# A nanobody against a phage gp6-like head-tail connector protein

The starting design was a 121-residue nanobody directed at a phage gp6-like head-tail connector protein from Bacillales. All structures and binding effects described here were computed, and none was measured.

Target sequence: MKPEEVPVEMLEDFKARMRIFHKTEDKNLRRLLSSSYAAVQSTCGKFDIKNNIEGEELVFERARYAYYDSVEFFEPNFVRRLHAFGMSLVVLEDETV

Starting nanobody: QVQLVESGGGLVQAGGSLRLSCAASGFTSSIPAAHWYRQAPGKEREWVAAIIIRRGTTHYADSVKGRFTISRDNAKNTVYLQMNSLKPEDTAVYYCNVVSFPYGQSFEDYWGQGTQVTVSS

Here is the predicted structure of the unmutated complex.
Amino acid sequence: MKPEEVPVEMLEDFKARMRIFHKTEDKNLRRLLSSSYAAVQSTCGKFDIKNNIEGEELVFERARYAYYDSVEFFEPNFVRRLHAFGMSLVVLEDETV
Amino acid sequence: QVQLVESGGGLVQAGGSLRLSCAASGFTSSIPAAHWYRQAPGKEREWVAAIIIRRGTTHYADSVKGRFTISRDNAKNTVYLQMNSLKPEDTAVYYCNVVSFPYGQSFEDYWGQGTQVTVSS
């Protein structure tokens, strides 16, 4: 997902979670969401963010860490959730077993 | 135990200045960001200012731009709000808010108990 493809609803949900009330960083926030989606997929596997609540939560949390210049703490702090999410994506791909 | 203690509020005439302080203790790691909020009687709590600590980046609500300055003293683990050219509409309880990233969890934020600022005309 490119930054310009981030839905307005997703951006506004993220801003509400972050309590960001200005528009001056909207372009940067779209970039953080886009890069965080790519990073979570790189770690866990591909998924559709519109159809995956845990995936979206992980994307929002990574973007939060990046916004506060703390992204290096995201994976260590989320190692168990990232692993569990990645395993859940494998199980879903094997539903016909 | 995490604690935030605001101080520096009081009664001041319009056009005057106050400096609010928020002393943070009990955090196991550096504080990534801090905010000031305010709440006037009968109104919802409103955001005033933010500082992202590592970059020193600051943001302000439009109603306070040019009059208020958020800053931090890293050695004292304290966040400040310098309020100049105060107006009666700035009268509120001012709250400090600090974000934290506990291990393996969504972020948490912490709030102080607030300090009253009253600006008389």
């Amino acid at each position: 997902m490119k930054p310009e493809e981030v839905p307005v609803e997703m951006l506004e949900d993220f801003k509400a979670r972050m309590r960001i009330f200005h528009k001056t960083e909207d372009k940067n926030l779209r970039r953080l969401l886009s890069s965080s989606y790519a990073a979570v997929q790189s770690t866990c596997g591909k998924f559709d963010i519109k159809n995956n609540i845990e995936g979206e939560e992980l994307v929002f949390e990574r973007a939060r860490y990046a916004y506060y210049d703390s992204v290096e703490f995201f994976e260590p702090n989320f190692v168990r959730r990232l692993h569990a999410f990645g395993m859940s994506l494998v199980v879903l791909e094997d539903e016909t077993v | 135990q995490v604690q935030l203690v605001e101080s520096g509020g009081g009664l001041v005439q319009a056009g005057g200045s106050l400096r609010l302080s928020c002393a943070a203790s009990g955090f196991t790691s550096s504080i990534p960001a801090a905010h000031w909020y305010r709440q006037a009687p009968g109104k919802e709590r409103e955001w005033v200012a933010a500082i992202i600590i590592r970059r020193g980046t600051t943001h302000y609500a439009d109603s306070v731009k040019g009059r208020f300055t958020i800053s931090r003293d890293n050695a004292k683990n304290t966040v400040y709000l310098q309020m100049n050219s105060l107006k009666p509409e700035d009268t509120a309880v001012y709250y400090c808010n600090v974000v934290s990233f506990p291990y393996g969890q969504s972020f948490e934020d912490y709030w102080g108990q607030g300090t009253q600022v009253t600006v008389s005309s």

Residues are numbered sequentially along each chain, without an antibody numbering scheme.

The binder's three loops converged on target Y68, which was met by A33 of CDR1, I52 of CDR2, and V99 and F101 of CDR3. In CDR2, R54 and R55 formed salt bridges with target E72 and D69, respectively, while H59 hydrogen-bonded to target E25. Framework W47 rested against target F21 and H22. CDR3 laid aromatic side chains along the helices bearing target R64, Y65 and P76, and its D109 paired with target R19.

Each variant was built on the running best, initially this design, and compared with it.

## CDR3 and the helical face

Due to P102S, Y103I and S106G, the predicted interaction was reinforced. Binder S102 made a backbone hydrogen bond to target N77, which proline had only grazed. I103 kept the tyrosine's contact with target P76 and added F73, while position 106 remained marginal. Closer nonpolar packing and a freer backbone may both have helped, but no swap was isolated. This variant became the running best.

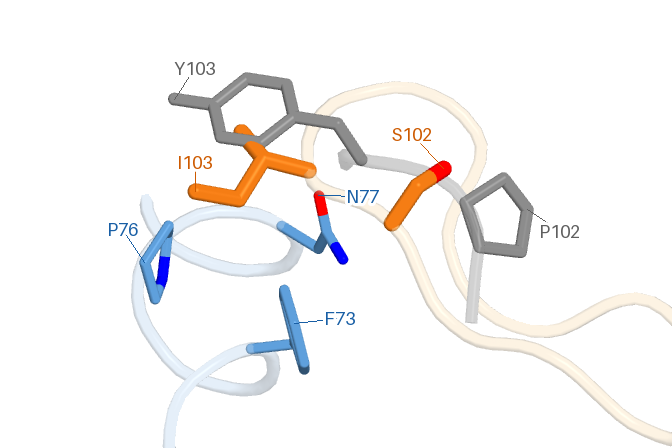
Y103I and P102S beside target F73, P76 and N77, with the old binder laid onto the new pose, old side chains gray, new ones orange and target residues blue. Only one of the repeated predictions is pictured each time, with dashes for its possible hydrogen bonds; the text counts only contacts that most of the models share.

F101Q with S102F was a large predicted loss for binding. Binder F101 had lain against target R64, Y65, Y68, S70 and F73, whereas glutamine retained only F73. F102 lost the bond to target N77, and neighboring I103 lost its packing. A polar amide may have suited this largely aromatic patch poorly. Neither swap was kept.

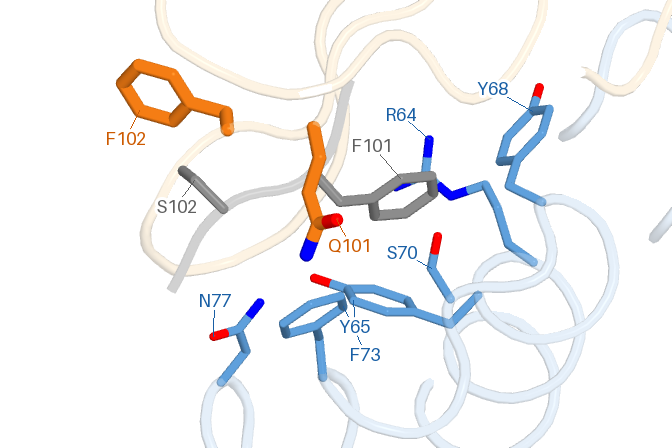
F101Q and S102F among target R64, Y65, Y68, S70, F73 and N77.

If G104L and F107L were made, the binder was expected to bind far worse. Its G104 had formed a backbone hydrogen bond to target N77, and F107 had made one to Y65 while leaning on R64 and Y68. The variant could not be placed reliably on the target, so the fate of those contacts was unknown. It was discarded.

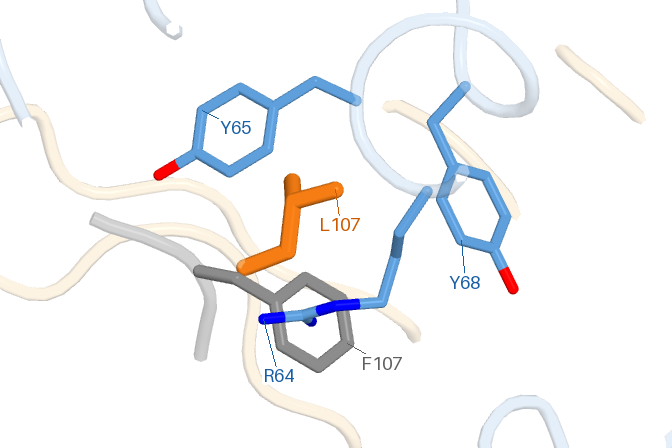
F107L near target R64, Y65 and Y68.

H35P, S102G and G106V greatly weakened predicted binding and were also dropped. Binder H35 and G106 had only brushed the target, while S102 had bonded to its N77. No trustworthy arrangement of the complex emerged. Proline and valine both restrict the backbone, so a disturbed binder shape was one possible cause.

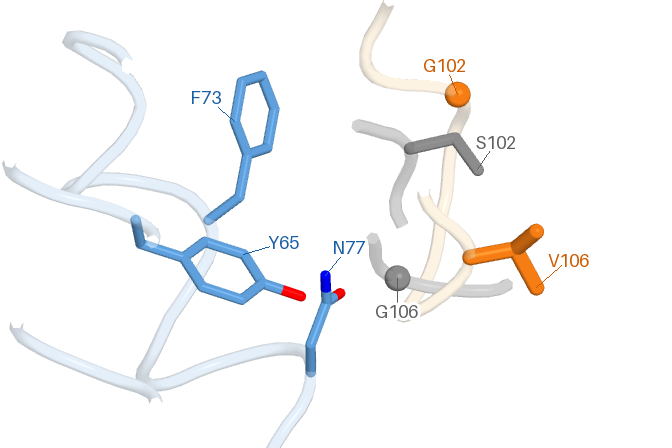
S102G and G106V near target Y65, F73 and N77.

## CDR2, CDR3 and the surface around target Y68

Due to I52E, F101L and S102Q, the modelled interaction was undermined. Binder I52 had nestled against target Y67 and Y68, but glutamate instead brought a negative charge close to target E25. Repulsion plausibly contributed, and the salt bridges from binder R54 to target E72 and from R55 to E25 disappeared. L101 covered only target Y65 and F73, and Q102 found no lasting partner. The running best stood.

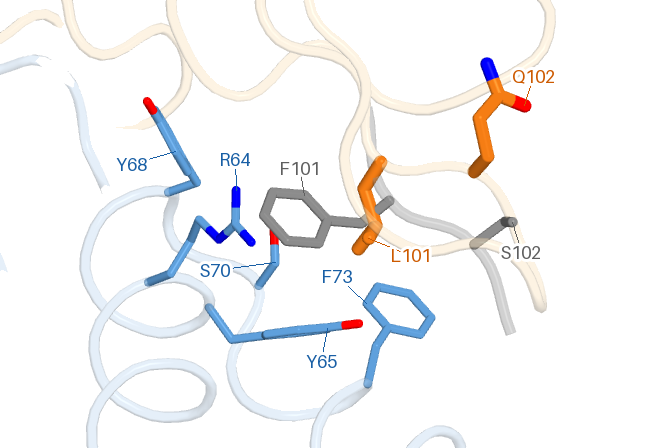
F101L and S102Q with target R64, Y65, Y68, S70 and F73.

R55Y with I103T was a large loss for computed binding. Binder R55 had bridged to target E25 and D69 and bonded to the backbone of Y67, whereas the uncharged tyrosine merely lay against D69. T103 kept target F73 and gained a backbone bond to N77, but gave up P76. Binder R54 also lost its salt bridge, suggesting a disturbance beyond the swapped positions. The pair was set aside.

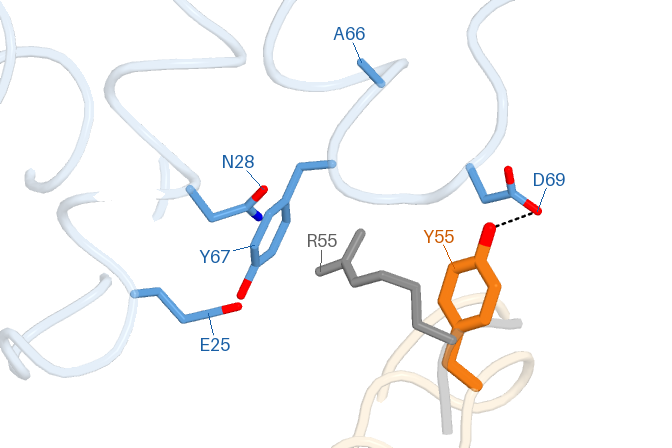
R55Y beside target E25, N28, A66, Y67 and D69.

With R55A, I103G and G106M, the binder was predicted to bind far worse, and none was retained. The swaps removed the charge facing target E25 and D69, deleted the side chain resting on target F73 and P76, and added bulk at a glycine. The modelled placement was too uncertain to show which mattered.

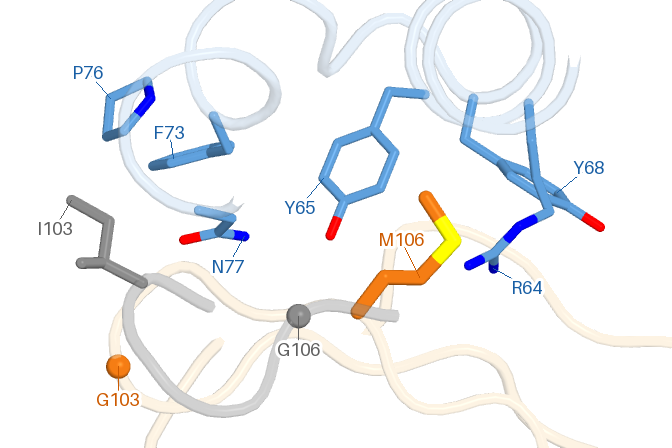
G106M and I103G near target R64, Y65, Y68, F73, P76 and N77.

R55Y and G104R sharply weakened predicted binding and were rejected. Binder R55 had paired with the target's acidic residues and G104 had bonded to target N77, but no dependable structure showed what replaced these contacts. Glycine permits backbone angles that other residues resist, so arginine may have strained CDR3.

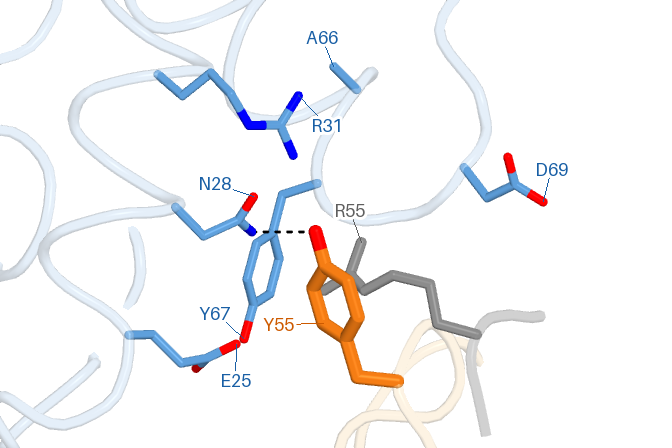
R55Y with target E25, N28, R31, A66, Y67 and D69.

Due to R54Y, R55V and S102V, the computed interaction was undermined. Binder Y54 settled against target Y68 in place of the arginine's contacts with D69 and E72, while neither valine engaged the target consistently. New packing, including binder Y37 against target F21, apparently did not offset the lost polar contacts and looser CDR3. The running best was unchanged.

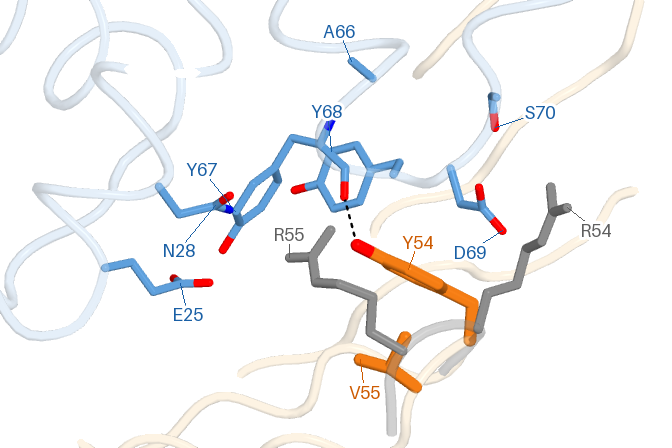
R54Y and R55V near target E25, Y67, Y68, D69 and S70.

I52W alone was a large predicted loss for binding and was not kept. Isoleucine had touched both target Y67 and Y68, but tryptophan reached only Y68. The binder also lost the links from its R54, H59 and F107 to target E72, E25 and Y65, respectively. The bulky ring probably shifted the seating of the loops, showing that a hydrophobic replacement can still be a poor fit.

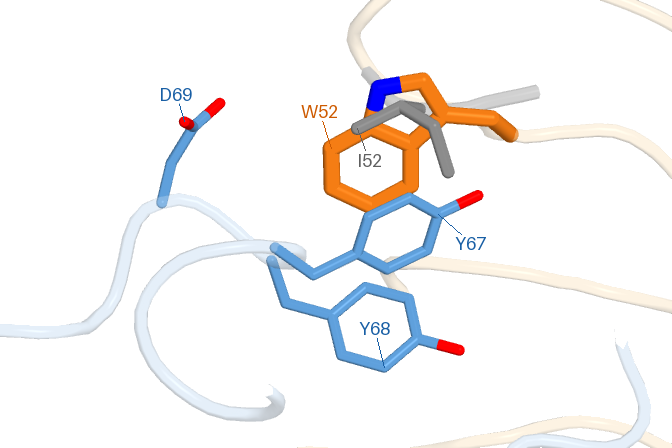
I52W beside target Y67, Y68 and D69.

## CDR1, CDR3 and target F73

If F101L was made alone, the binder was expected to bind better. Leucine kept target Y65 and F73 while relinquishing R64, Y68 and S70. Elsewhere, binder P32 gained packing against target Y68 and R55 against D69, although V99 and F107 each gave up a contact. A smaller, still nonpolar side chain may have let the other loops settle. F101L joined the running best, and its earlier poor showing now seemed attributable to the accompanying I52E or S102Q.

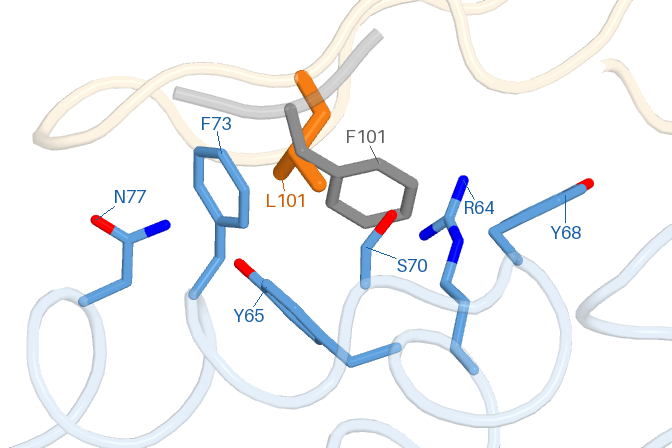
F101L among target R64, Y65, Y68, S70, F73 and N77.

P32D, L101F and D109P greatly weakened modelled binding. Binder D32 lost the packing against target Y68, and P109 could touch target R19 but could not pair with its charge. F101 recovered its broad contacts, yet reversed a favorable swap. Although new hydrogen bonds appeared, those from binder H59 to target T24 and E25 vanished. The added contacts evidently did not compensate, and the variant was dropped.

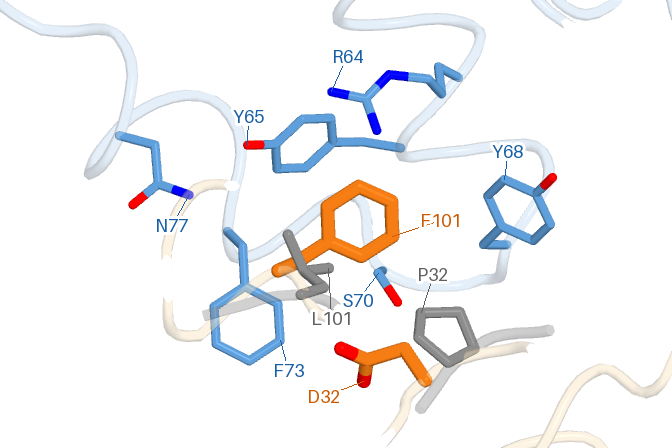
L101F and P32D with target R64, Y65, Y68, S70, F73 and N77.

Due to S30I, P32V and Q105K, the predicted interaction was reinforced. Binder I30 pressed against target F73, which serine had scarcely reached, and V32 preserved the contact with target Y68. Position 105 had no stable partner before or after. Binder V99 regained target Y68, though R55 lost its bridge to D69. Fuller nonpolar cover of the target's rings was a plausible explanation, and all three swaps were carried forward.

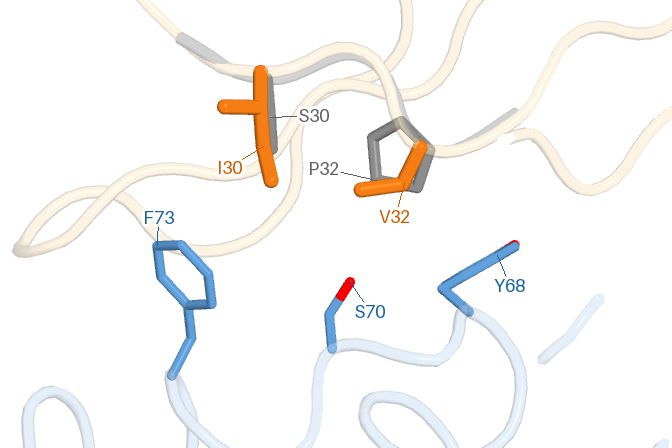
P32V and S30I beside target Y68, S70 and F73.

## The acidic rim and central tyrosines

R54Y, R55D and I103P together were roughly binding-neutral in the prediction. Binder Y54 traded the salt bridge to target E72 for packing against Y68 and D69, and D55 lost the arginine's hold on target E25 and Y67. P103 retained target F73 and gained a backbone bond to N77 as S102 lost its own. The contacts did not explain why removing both arginines cost so little here. The variant was not adopted.

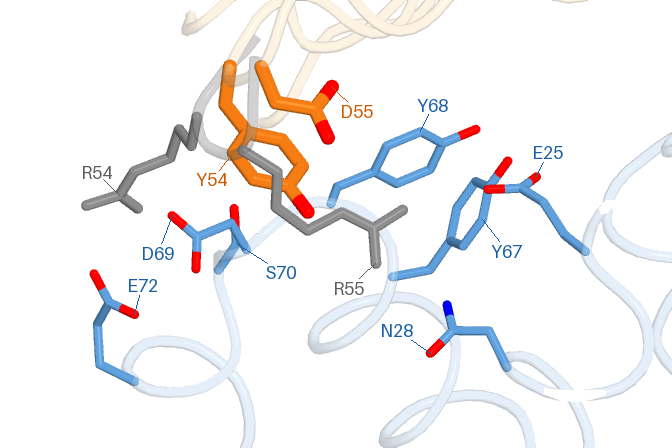
R54Y and R55D near target E25, Y67, Y68, D69, S70 and E72.

If V99I was made, the binder was expected to bind about equally well. Valine had rested against target Y68, while the longer isoleucine only skimmed Y68 and R19. The extra carbon seemed to offer nothing, and valine stayed.

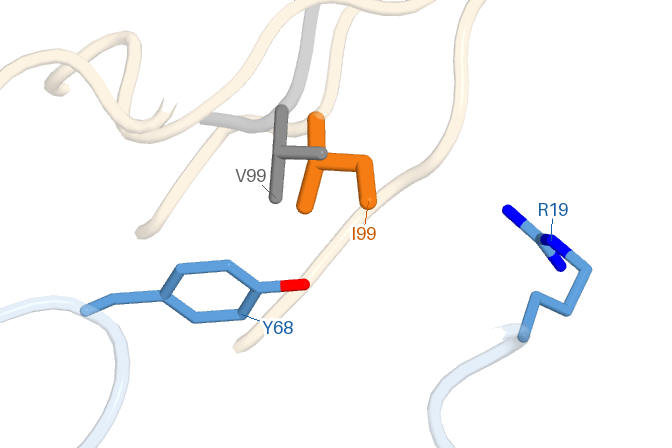
V99I beside target R19 and Y68.

A34M and T57S improved predicted binding, and both entered the running best. Binder position 34 made no persistent target contact in either form, and S57 only just reached target E25. Binder R55 recovered its salt bridge to target D69, while Y37 lost target F21 and R54 lost S70. An indirect adjustment of the loops was possible, but the contacts gave no clear explanation.

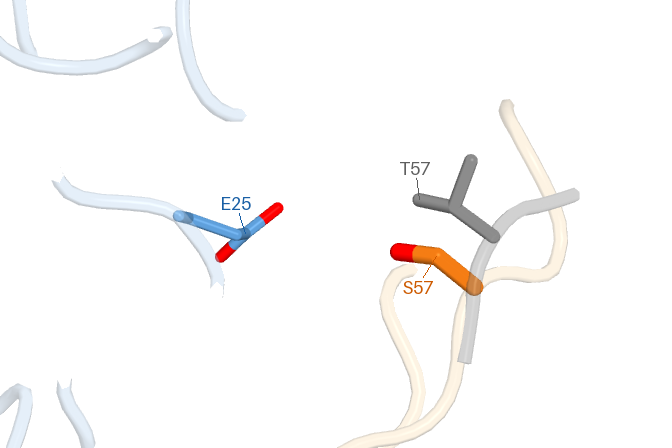
T57S near target E25.

Due to I52Y, the computed interaction was severely undermined. Tyrosine preserved the packing against target Y67 and Y68 and even added a hydrogen bond to Y67, so the contacts did not account for the loss. Taken with I52W, the result suggested that this binder position accommodated a large ring poorly. Isoleucine remained.

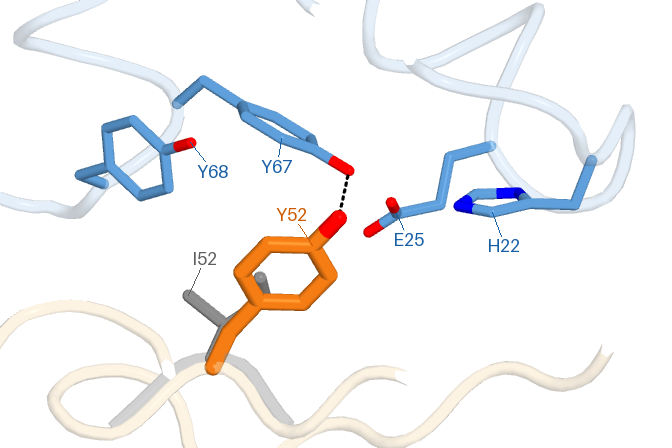
I52Y among target H22, E25, Y67 and Y68.

T58I with V99I was approximately binding-neutral in the model. Binder position 58 had no regular contact with the target either way, and I99 again only brushed target R19 and Y68. Binder R54 and R55 lost contacts with target D69 as R54 gained a bond to S70, with little apparent net effect. Neither swap was taken up.

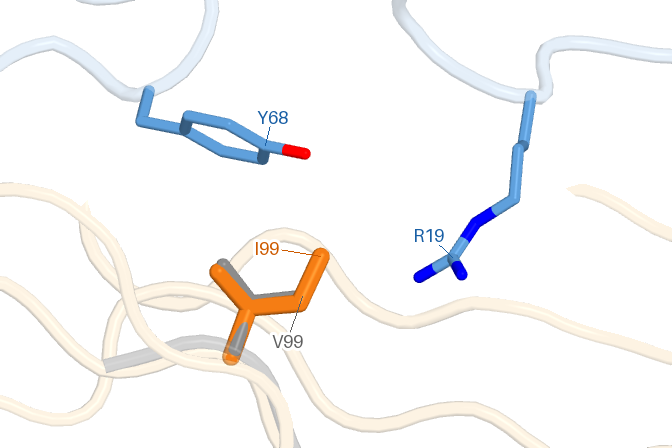
V99I with target R19 and Y68.

## The polar contacts of CDR3

With G104F and D109A, the binder was predicted to bind worse. F104 lost the glycine's backbone bond to target N77, although binder I103 picked one up. A109 had no charge with which to maintain the salt bridge to target R19. Either loss could have been responsible, and both swaps were left out.

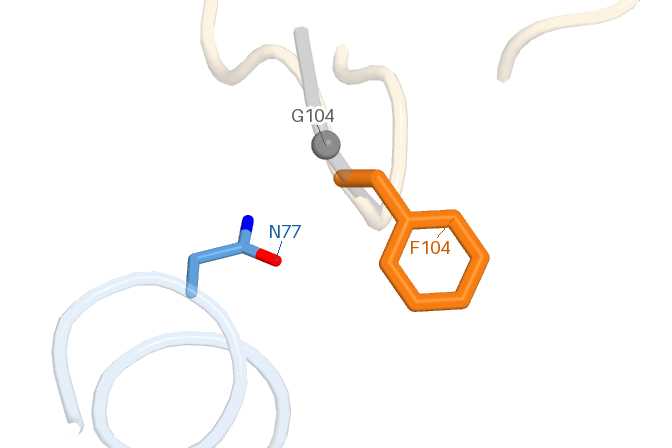
G104F beside target N77.

## What the target wanted from a binder

The overall best design carried S30I, P32V, A34M, T57S, F101L, P102S, Y103I, Q105K and S106G. It was predicted to bind far better than the start, and its interface was modelled with confidence.

Final nanobody: QVQLVESGGGLVQAGGSLRLSCAASGFTSIIVAMHWYRQAPGKEREWVAAIIIRRGSTHYADSVKGRFTISRDNAKNTVYLQMNSLKPEDTAVYYCNVVSLSIGKGFEDYWGQGTQVTVSS

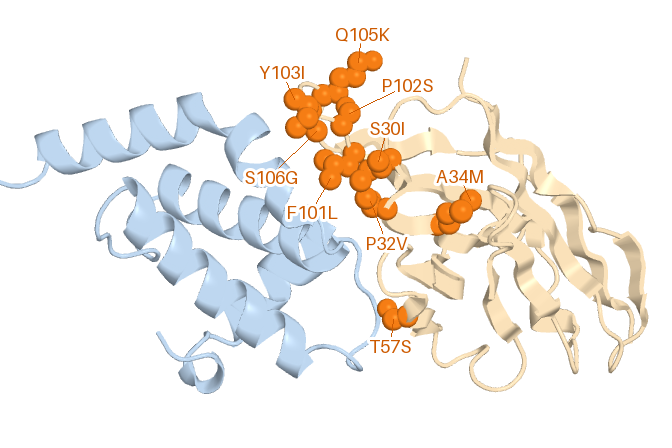
The whole final complex, with the target pale blue, the binder pale orange and side chains that differ from the start as orange spheres.

The predictions favored aliphatic side chains against the target's aromatic rings: binder I30, L101 and I103 around target F73, and V32, A33, I52 and V99 around target Y68. Single swaps gave the firmest evidence, preferring leucine to phenylalanine at 101 and isoleucine to tryptophan or tyrosine at 52. Binder W47 and F107 supplied aromatic packing, though neither was tested alone.

The favored polar contacts joined binder R54 and R55 to target E25, D69 and E72, binder H59 to target T24 and E25, and binder D109 to target R19. Small residues, S102 and G104, provided backbone bonds to target N77. Replacing R55 usually accompanied a predicted loss, but one variant dispensed with both arginines at little cost.

Above all, the predictions favored avoiding large rings at binder position 52. Less certainly, because the swaps came in groups, they argued against acidic residues at 32 or 52, glutamine at 101, bulk at 104 or 106, and replacement of S102 or D109.